Client: A tyrosine sits in a loop between strands of my target, a DUF2147 domain-containing protein from Hyphomicrobiales, and my 71-residue minibinder gathers around it.

The target is: MSNLLRTIASVGVAALCGLAPVASYAATAQSLGTYQTTDRKMDFALALCGNSGKELCVTLAAARGDADTPQTHQFIGKYVVDHAKPSGKNTWKGSMTVQGYTMNGTLTLKPGVNFVMHGCAYVVVCNDFTLIPALQ

The starting binder is: GRRERLIRRLRRLARELGRPEDGAAEYLAEHFPDRTERQLDEYERFHAERGIPDAREAAERFRAAQEARRA

Modelled complex:
Amino acid sequence: MSNLLRTIASVGVAALCGLAPVASYAATAQSLGTYQTTDRKMDFALALCGNSGKELCVTLAAARGDADTPQTHQFIGKYVVDHAKPSGKNTWKGSMTVQGYTMNGTLTLKPGVNFVMHGCAYVVVCNDFTLIPALQ
Amino acid sequence: GRRERLIRRLRRLARELGRPEDGAAEYLAEHFPDRTERQLDEYERFHAERGIPDAREAAERFRAAQEARRA
Repeated sequence: MSNLLRTIASVGVAALCGLAPVASYAATAQSLGTYQTTDRKMDFALALCGNSGKELCVTLAAARGDADTPQTHQFIGKYVVDHAKPSGKNTWKGSMTVQGYTMNGTLTLKPGVNFVMHGCAYVVVCNDFTLIPALQ
Repeated sequence: GRRERLIRRLRRLARELGRPEDGAAEYLAEHFPDRTERQLDEYERFHAERGIPDAREAAERFRAAQEARRA
């Protein structure tokens, strides 16, 4: 009659599963490329993010010429889209924040073709923001 | 001027819809005055023609109609 052998096996497994740092590595961003405004004056870095690796993060990576105002410059390196939730193939729902202005809507990527944010402020004032692939 | 009138129209709309005031009114009036005015004019005409008493319902039906035209 040996309850001791079964007890020893149970203790070792429980302690290791709860603290594994491997879940942290699963959150590493995967680049979807750099997209630009149609005048090519602003660059946006698109990446998959979040614990699932399926959410969308978009960073303002650069601004040039008359697009590089003091107001815009302070946001370089920051998220303009923060962990938007997947809602279909290459499609996410979330918000985009531009200089005190937030709109909610749908973000759609056609790889190598464009990236479009369609959203509305105050329900009825809607805009499309279209980005094109950066030149290589 | 035109900018200040657009901001007032947008803030009135936000209040009617129970939306928080933010920087969107100033941003839209500064950067997209023509498109913003056109969309507000279209919405106000839609609302008046339909006679929908609830402002939120009127706005949502207008948005649905706009989205249908895009498809």

Consultant: That is target Y122, which meets the binder's first two helices. The third and fourth lie against target V123 to D128 and reach H118. All structures and effects here are computed from a model of the interface, not measured.

Client: The first step is D22W/A25W/Y43F. Binder loop residue D22 and the backbone of A25, in helix 2, hydrogen-bond to Y122. Y43, in helix 3, rests on target V124.

Consultant: Predicted binding is far weaker, with no dependable placement of the binder. Two tryptophans may crowd Y122, though the substitutions cannot be judged separately.

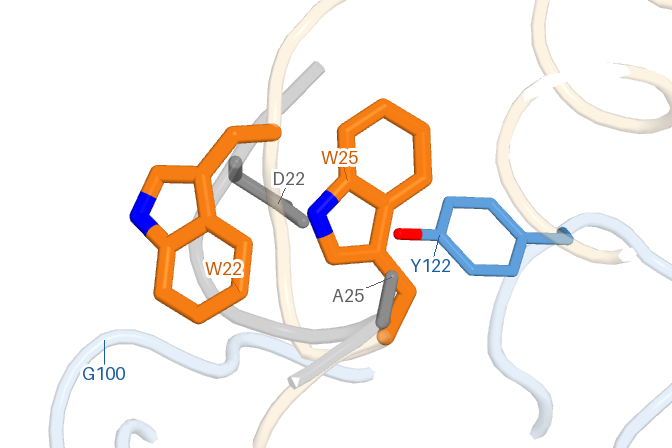
D22W and A25W near target G100 and Y122, overlaid on the earlier pose, with old side chains gray, new ones orange and target residues blue. The close-ups each come from a single predicted structure, whose polar contacts are dashed; the text counts only contacts that most of the models share.

Client: What about L28G/E60D/F62M? L28, in helix 2, contacts target Y101 and V125. In helix 4, E60 grazes V123 and F62 leans on V124.

Consultant: It ranks far lower, and the complex is uncertain. Glycine removes a hydrophobic side chain and tends to loosen helices, making L28G a plausible but unisolated cause.

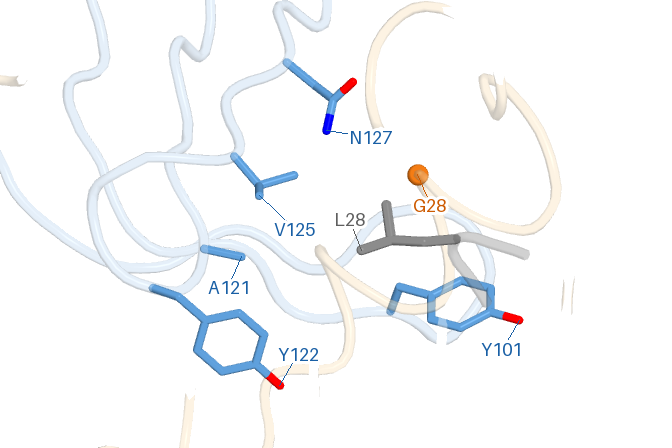
L28G with target Y101, A121, Y122, V125 and N127.

Client: And A24Q/Y27W/R63H? In helix 2, A24 touches target Y101 and Y122, and Y27 touches Y101. R63, in helix 4, lies against C120 and V123.

Consultant: This is predicted to bind more tightly and becomes the running best. W27 spreads across target V98, Q99, Y101 and M103, while Q24 and H63 keep their predecessors' partners and H63 adds a hydrogen bond to the V123 backbone. Binder F32 also gains F129, and G23 bonds to Y101, although D22 loses its bond to Y122. Broader hydrophobic cover and the added bonds could both help, so no single substitution earns the credit.

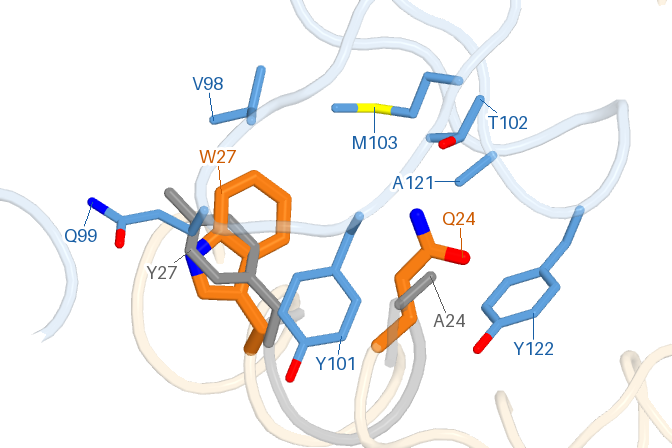
A24Q and Y27W with target V98, Q99, Y101, T102, M103, A121 and Y122.

Client: From there, how does L10Y fare? That helix 1 leucine presses against target Y122.

Consultant: It brings a large predicted loss and no reliable pose. The space beside Y122 probably suits leucine better than a bigger, rigid ring with a hydroxyl.

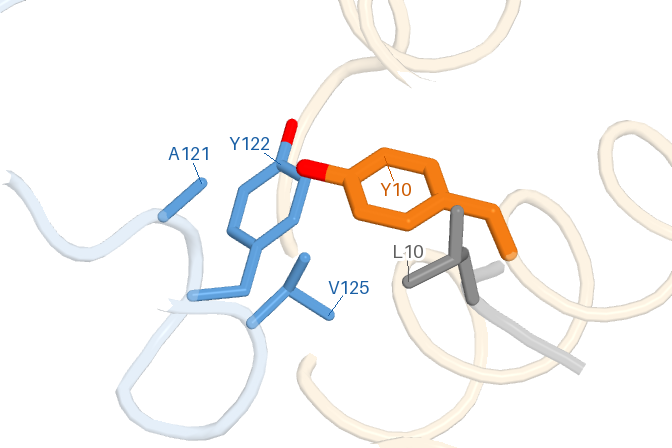
L10Y with target A121, Y122 and V125.

Client: Along the same helix, L17 contacts target Y122 and V123. What does L17G do?

Consultant: It is predicted to bind more weakly. G17 makes no lasting target contact, and binder D22 and G23 let go of Y101, though L13 picks up V124. Leucine likely shields the target's hydrophobic loop in a way glycine cannot.

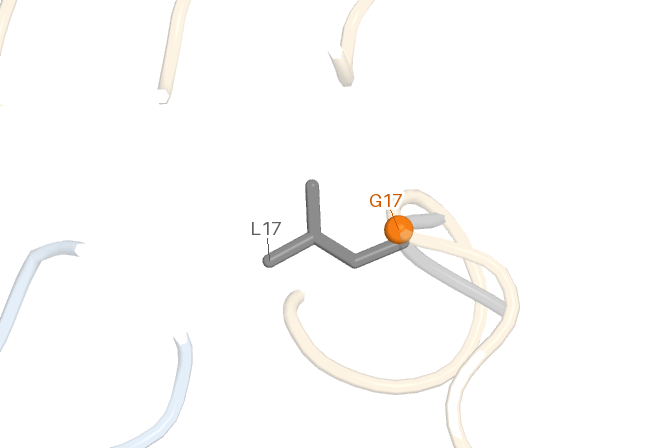
L17G, with the old binder overlaid on the new pose and no target residue near enough to draw.

Client: Consider Y43I, where the binder's tyrosine rests on target V124.

Consultant: The design ranks far lower, and its position on the target is unresolved. Isoleucine is hydrophobic too, but it is shorter and branches near the backbone, so it may not replace the ring's reach or its support of the fold.

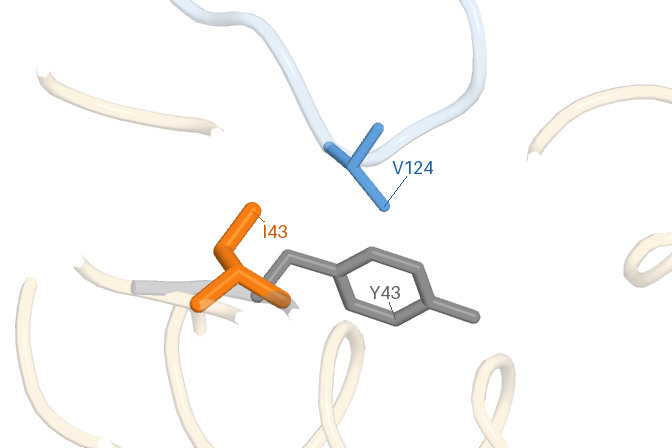
Y43I with target V124.

Client: Take Q24M/A59W/E67Y. Q24 lies against target Y101 and Y122. In helix 4, A59 touches V123, and E67 contacts and hydrogen-bonds to H118.

Consultant: Predicted binding is much weaker, without a trustworthy complex. Tryptophan may overfill the room alanine occupies, and two polar side chains are replaced as well, so the cause stays open.

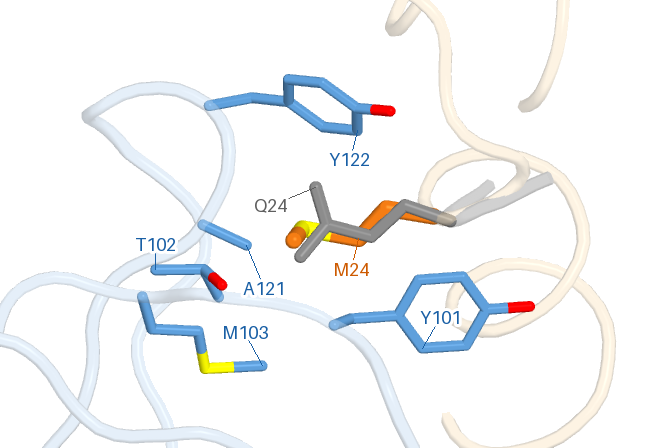
Q24M with target Y101, T102, M103, A121 and Y122.

Client: What of E60D alone? The glutamate only brushes target V123.

Consultant: It ranks about the same and is not kept. Aspartate retains the charge and the marginal contact. That suggests the earlier L28G/E60D/F62M loss came from the other substitutions, although the background differed.

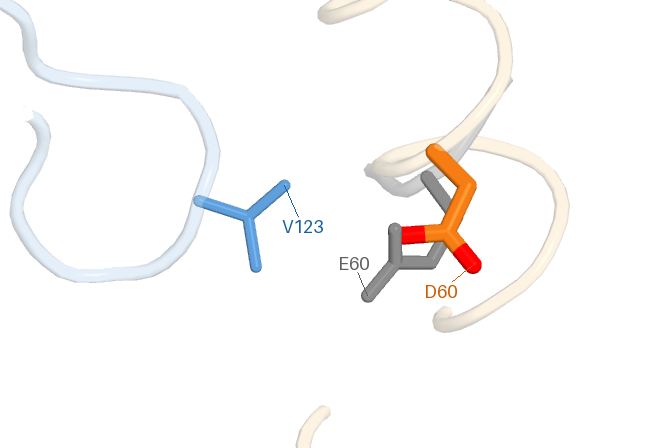
E60D with target V123.

Client: In the running best, R35 of helix 3 leans on target N127. How about R35Q?

Consultant: Predicted binding is essentially unchanged, so arginine stays. Q35 trades that contact for a hydrogen bond to the C126 backbone, apparently an even exchange. The positive charge seems dispensable.

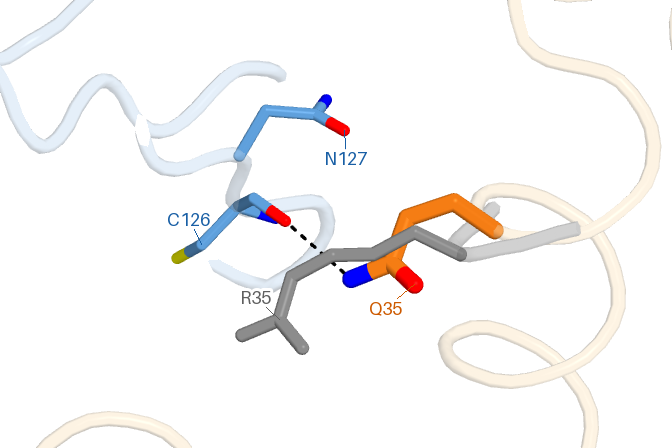
R35Q with target C126 and N127.

Client: And F32W/R35L/L40F? Binder loop residue F32 contacts target N127 and F129, R35 meets N127, and L40, in helix 3, skims V125.

Consultant: That gives a large predicted loss, with the docking left in doubt. Larger aromatics could crowd this strand, and leucine offers its polar groups no side-chain partner, but these possibilities are not separated.

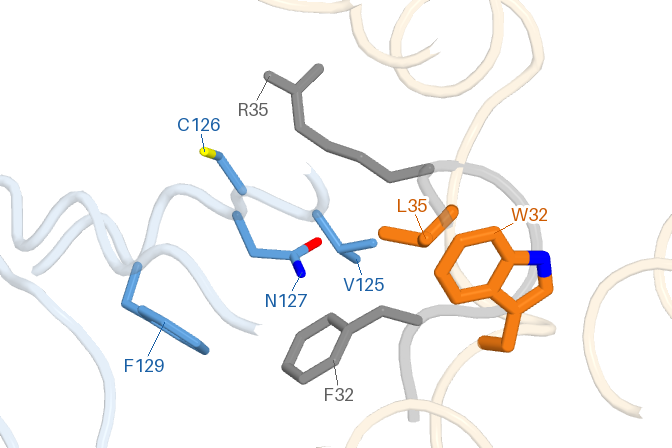
F32W and R35L near target V125, C126, N127 and F129, with the variant overlaid on the earlier pose.

Client: What happens with E67I? The glutamate sits against target H118 and hydrogen-bonds to it.

Consultant: Predicted binding is weaker. I67 hardly reaches H118, and binder Q39 loses its packing against C126. The histidine probably favors a long polar partner, since isoleucine cannot supply the bond.

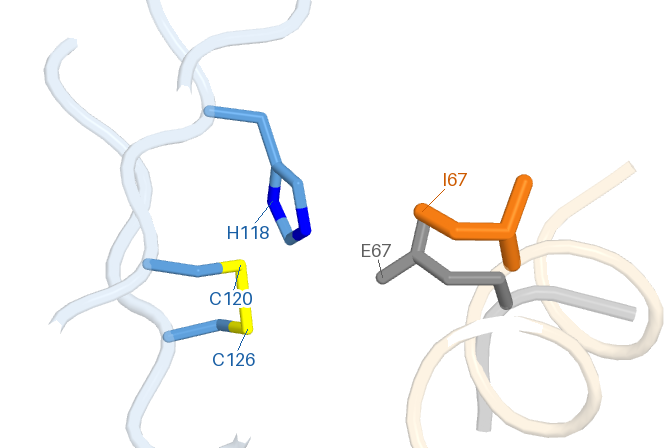
E67I with target H118, C120 and C126.

Client: Another step is L13N/R35W/E60K. L13, in helix 1, contacts target Y122, R35 contacts N127, and E60 is at the fringe of V123.

Consultant: It ranks much lower, and no convincing pose emerges. Asparagine puts a polar group into the hydrophobic surroundings of Y122, but the added bulk at 35 or the charge reversal at 60 could also matter.

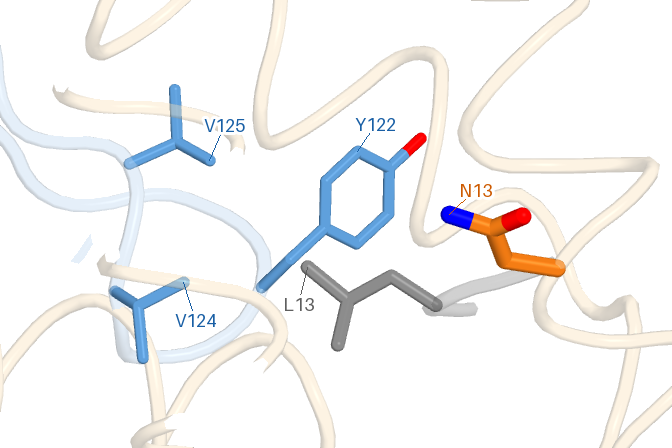
L13N near target Y122, V124 and V125, with the variant overlaid on the earlier pose.

Client: How does R35N compare, again replacing the arginine against target N127?

Consultant: It is a predicted gain and becomes the running best. N35 hydrogen-bonds to both the C126 backbone and N127, while binder D22 and G23 lose contact with Y101. Glutamine bonded only to C126 and made no real difference, so the shorter amide seems better spaced for this strand.

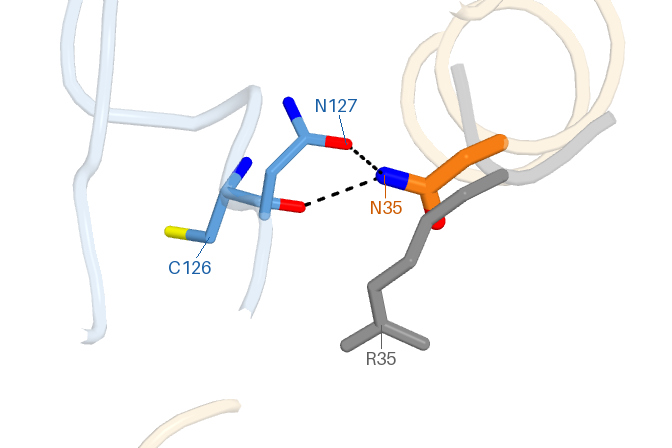
R35N with target C126 and N127.

Client: Building on that, what about R19E? This binder loop arginine just grazes target Y122 and V123.

Consultant: The ranking holds about level, and it is not adopted. E19 settles against Y122 and L17 gains V123, while Q24 loses Y122. Those shifts may cancel, with no evident preference for either charge.

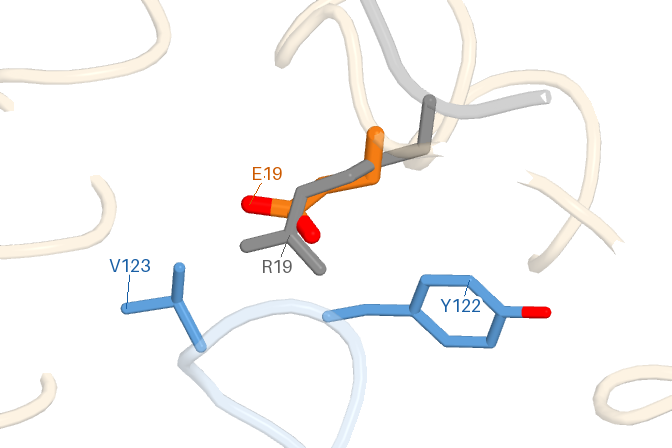
R19E with target Y122 and V123.

Client: And W27P? The tryptophan covers target V98, Y101 and M103.

Consultant: It is predicted to bind far more weakly, with no well-defined complex. Proline removes the broad ring and lacks the backbone NH a helix uses, so both packing and helix 2 may suffer.

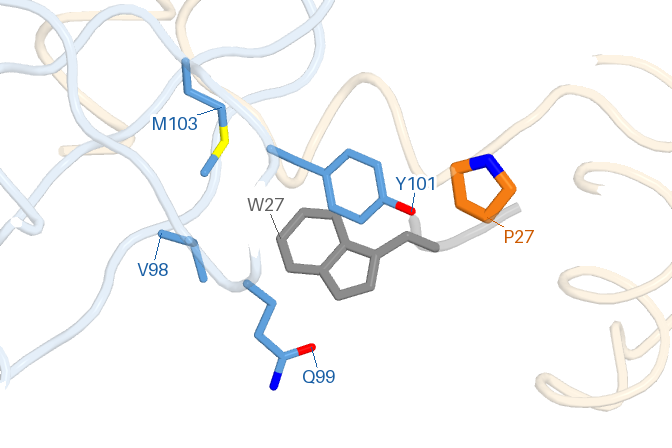
W27P near target V98, Q99, Y101 and M103, with the variant overlaid on the earlier pose.

Client: What about W27F/H63R/Q66R? W27 covers that same patch, H63 contacts target C120 and V123 and bonds to the V123 backbone, and Q66, in helix 4, brushes V124 and C126.

Consultant: The predicted loss is large. F27 still covers the patch, and R66 contacts V124 and bonds to its backbone. However, R63 loses C120 and the V123 bond, E67 loses its H118 bond, and L28 leaves V125. Helix 4 may be seated less well, or the smaller ring may bury less surface; neither is isolated.

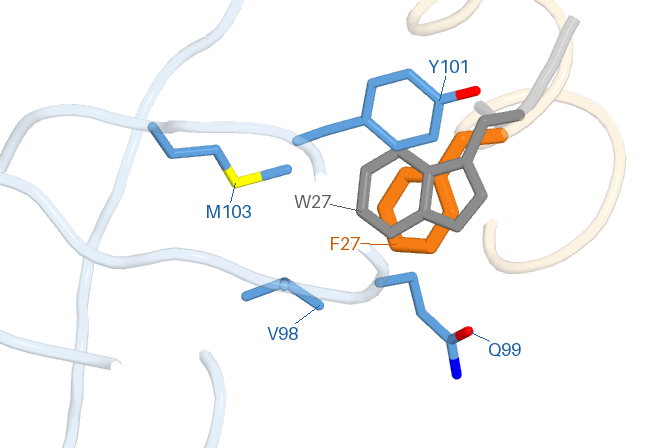
W27F with target V98, Q99, Y101 and M103.

Client: And R19E/E21T/A65E? R19 is at the edge of target Y122 and V123, while E21, in the loop, and A65, in helix 4, have no persistent target contact.

Consultant: There is no appreciable predicted change, so these are not carried forward. E19 stays marginal, T21 and E65 remain off the interface, and L17 gains V123. These positions probably lie too far out to matter much.

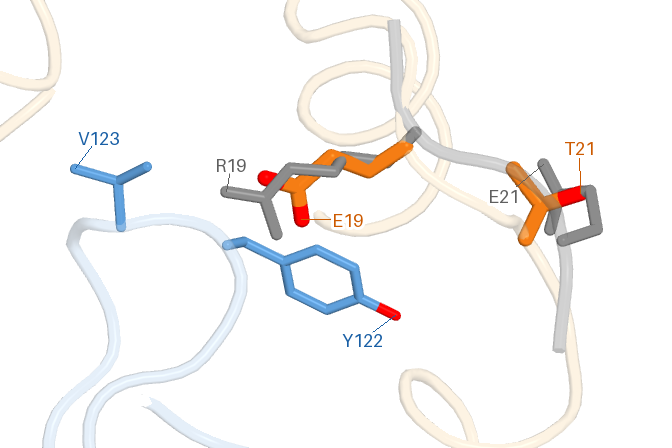
R19E and E21T with target Y122 and V123.

Client: Which design is best overall, and what does this target want?

Consultant: The best carries A24Q/Y27W/R35N/R63H. It ranks far higher than the start, with a confidently predicted interface.

Its sequence is: GRRERLIRRLRRLARELGRPEDGQAEWLAEHFPDNTERQLDEYERFHAERGIPDAREAAERFHAAQEARRA

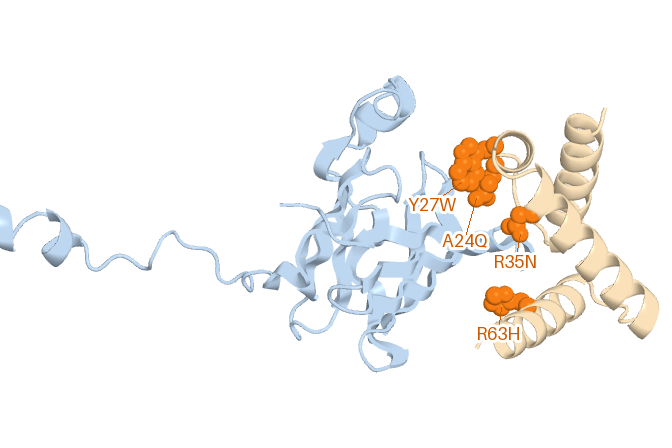
The whole final complex, with the target pale blue, the binder pale orange and side chains that differ from the start as orange spheres.

Consultant: The predictions favor a close hydrophobic surround for target Y122, from binder L10, L13, A14, L17 and L28, with the A25 backbone bonding to it. They favor a broad aromatic at binder 27 over target V98, Y101 and M103. Binder Y43 and F62 cover V124, A59 fits against V123, and F32 meets F129.

Polar partners complete the modelled interface. Binder N35 bonds to target C126 and N127, Q39 to the C126 backbone, Q24 to the T102 backbone, H63 to the V123 backbone and E67 to H118, while R70 forms a salt bridge with D128. Of these, only positions 35 and 67 have single substitutions as evidence, favoring a short amide and a long polar side chain, respectively.

Binder positions 19, 21, 60 and 65 tolerate the R19E, E21T, E60D and A65E substitutions. The predictions argue against tyrosine at 10, glycine at 17, proline at 27 and isoleucine at 43 or 67, and, less certainly, against adding several bulky side chains where the fit is already close.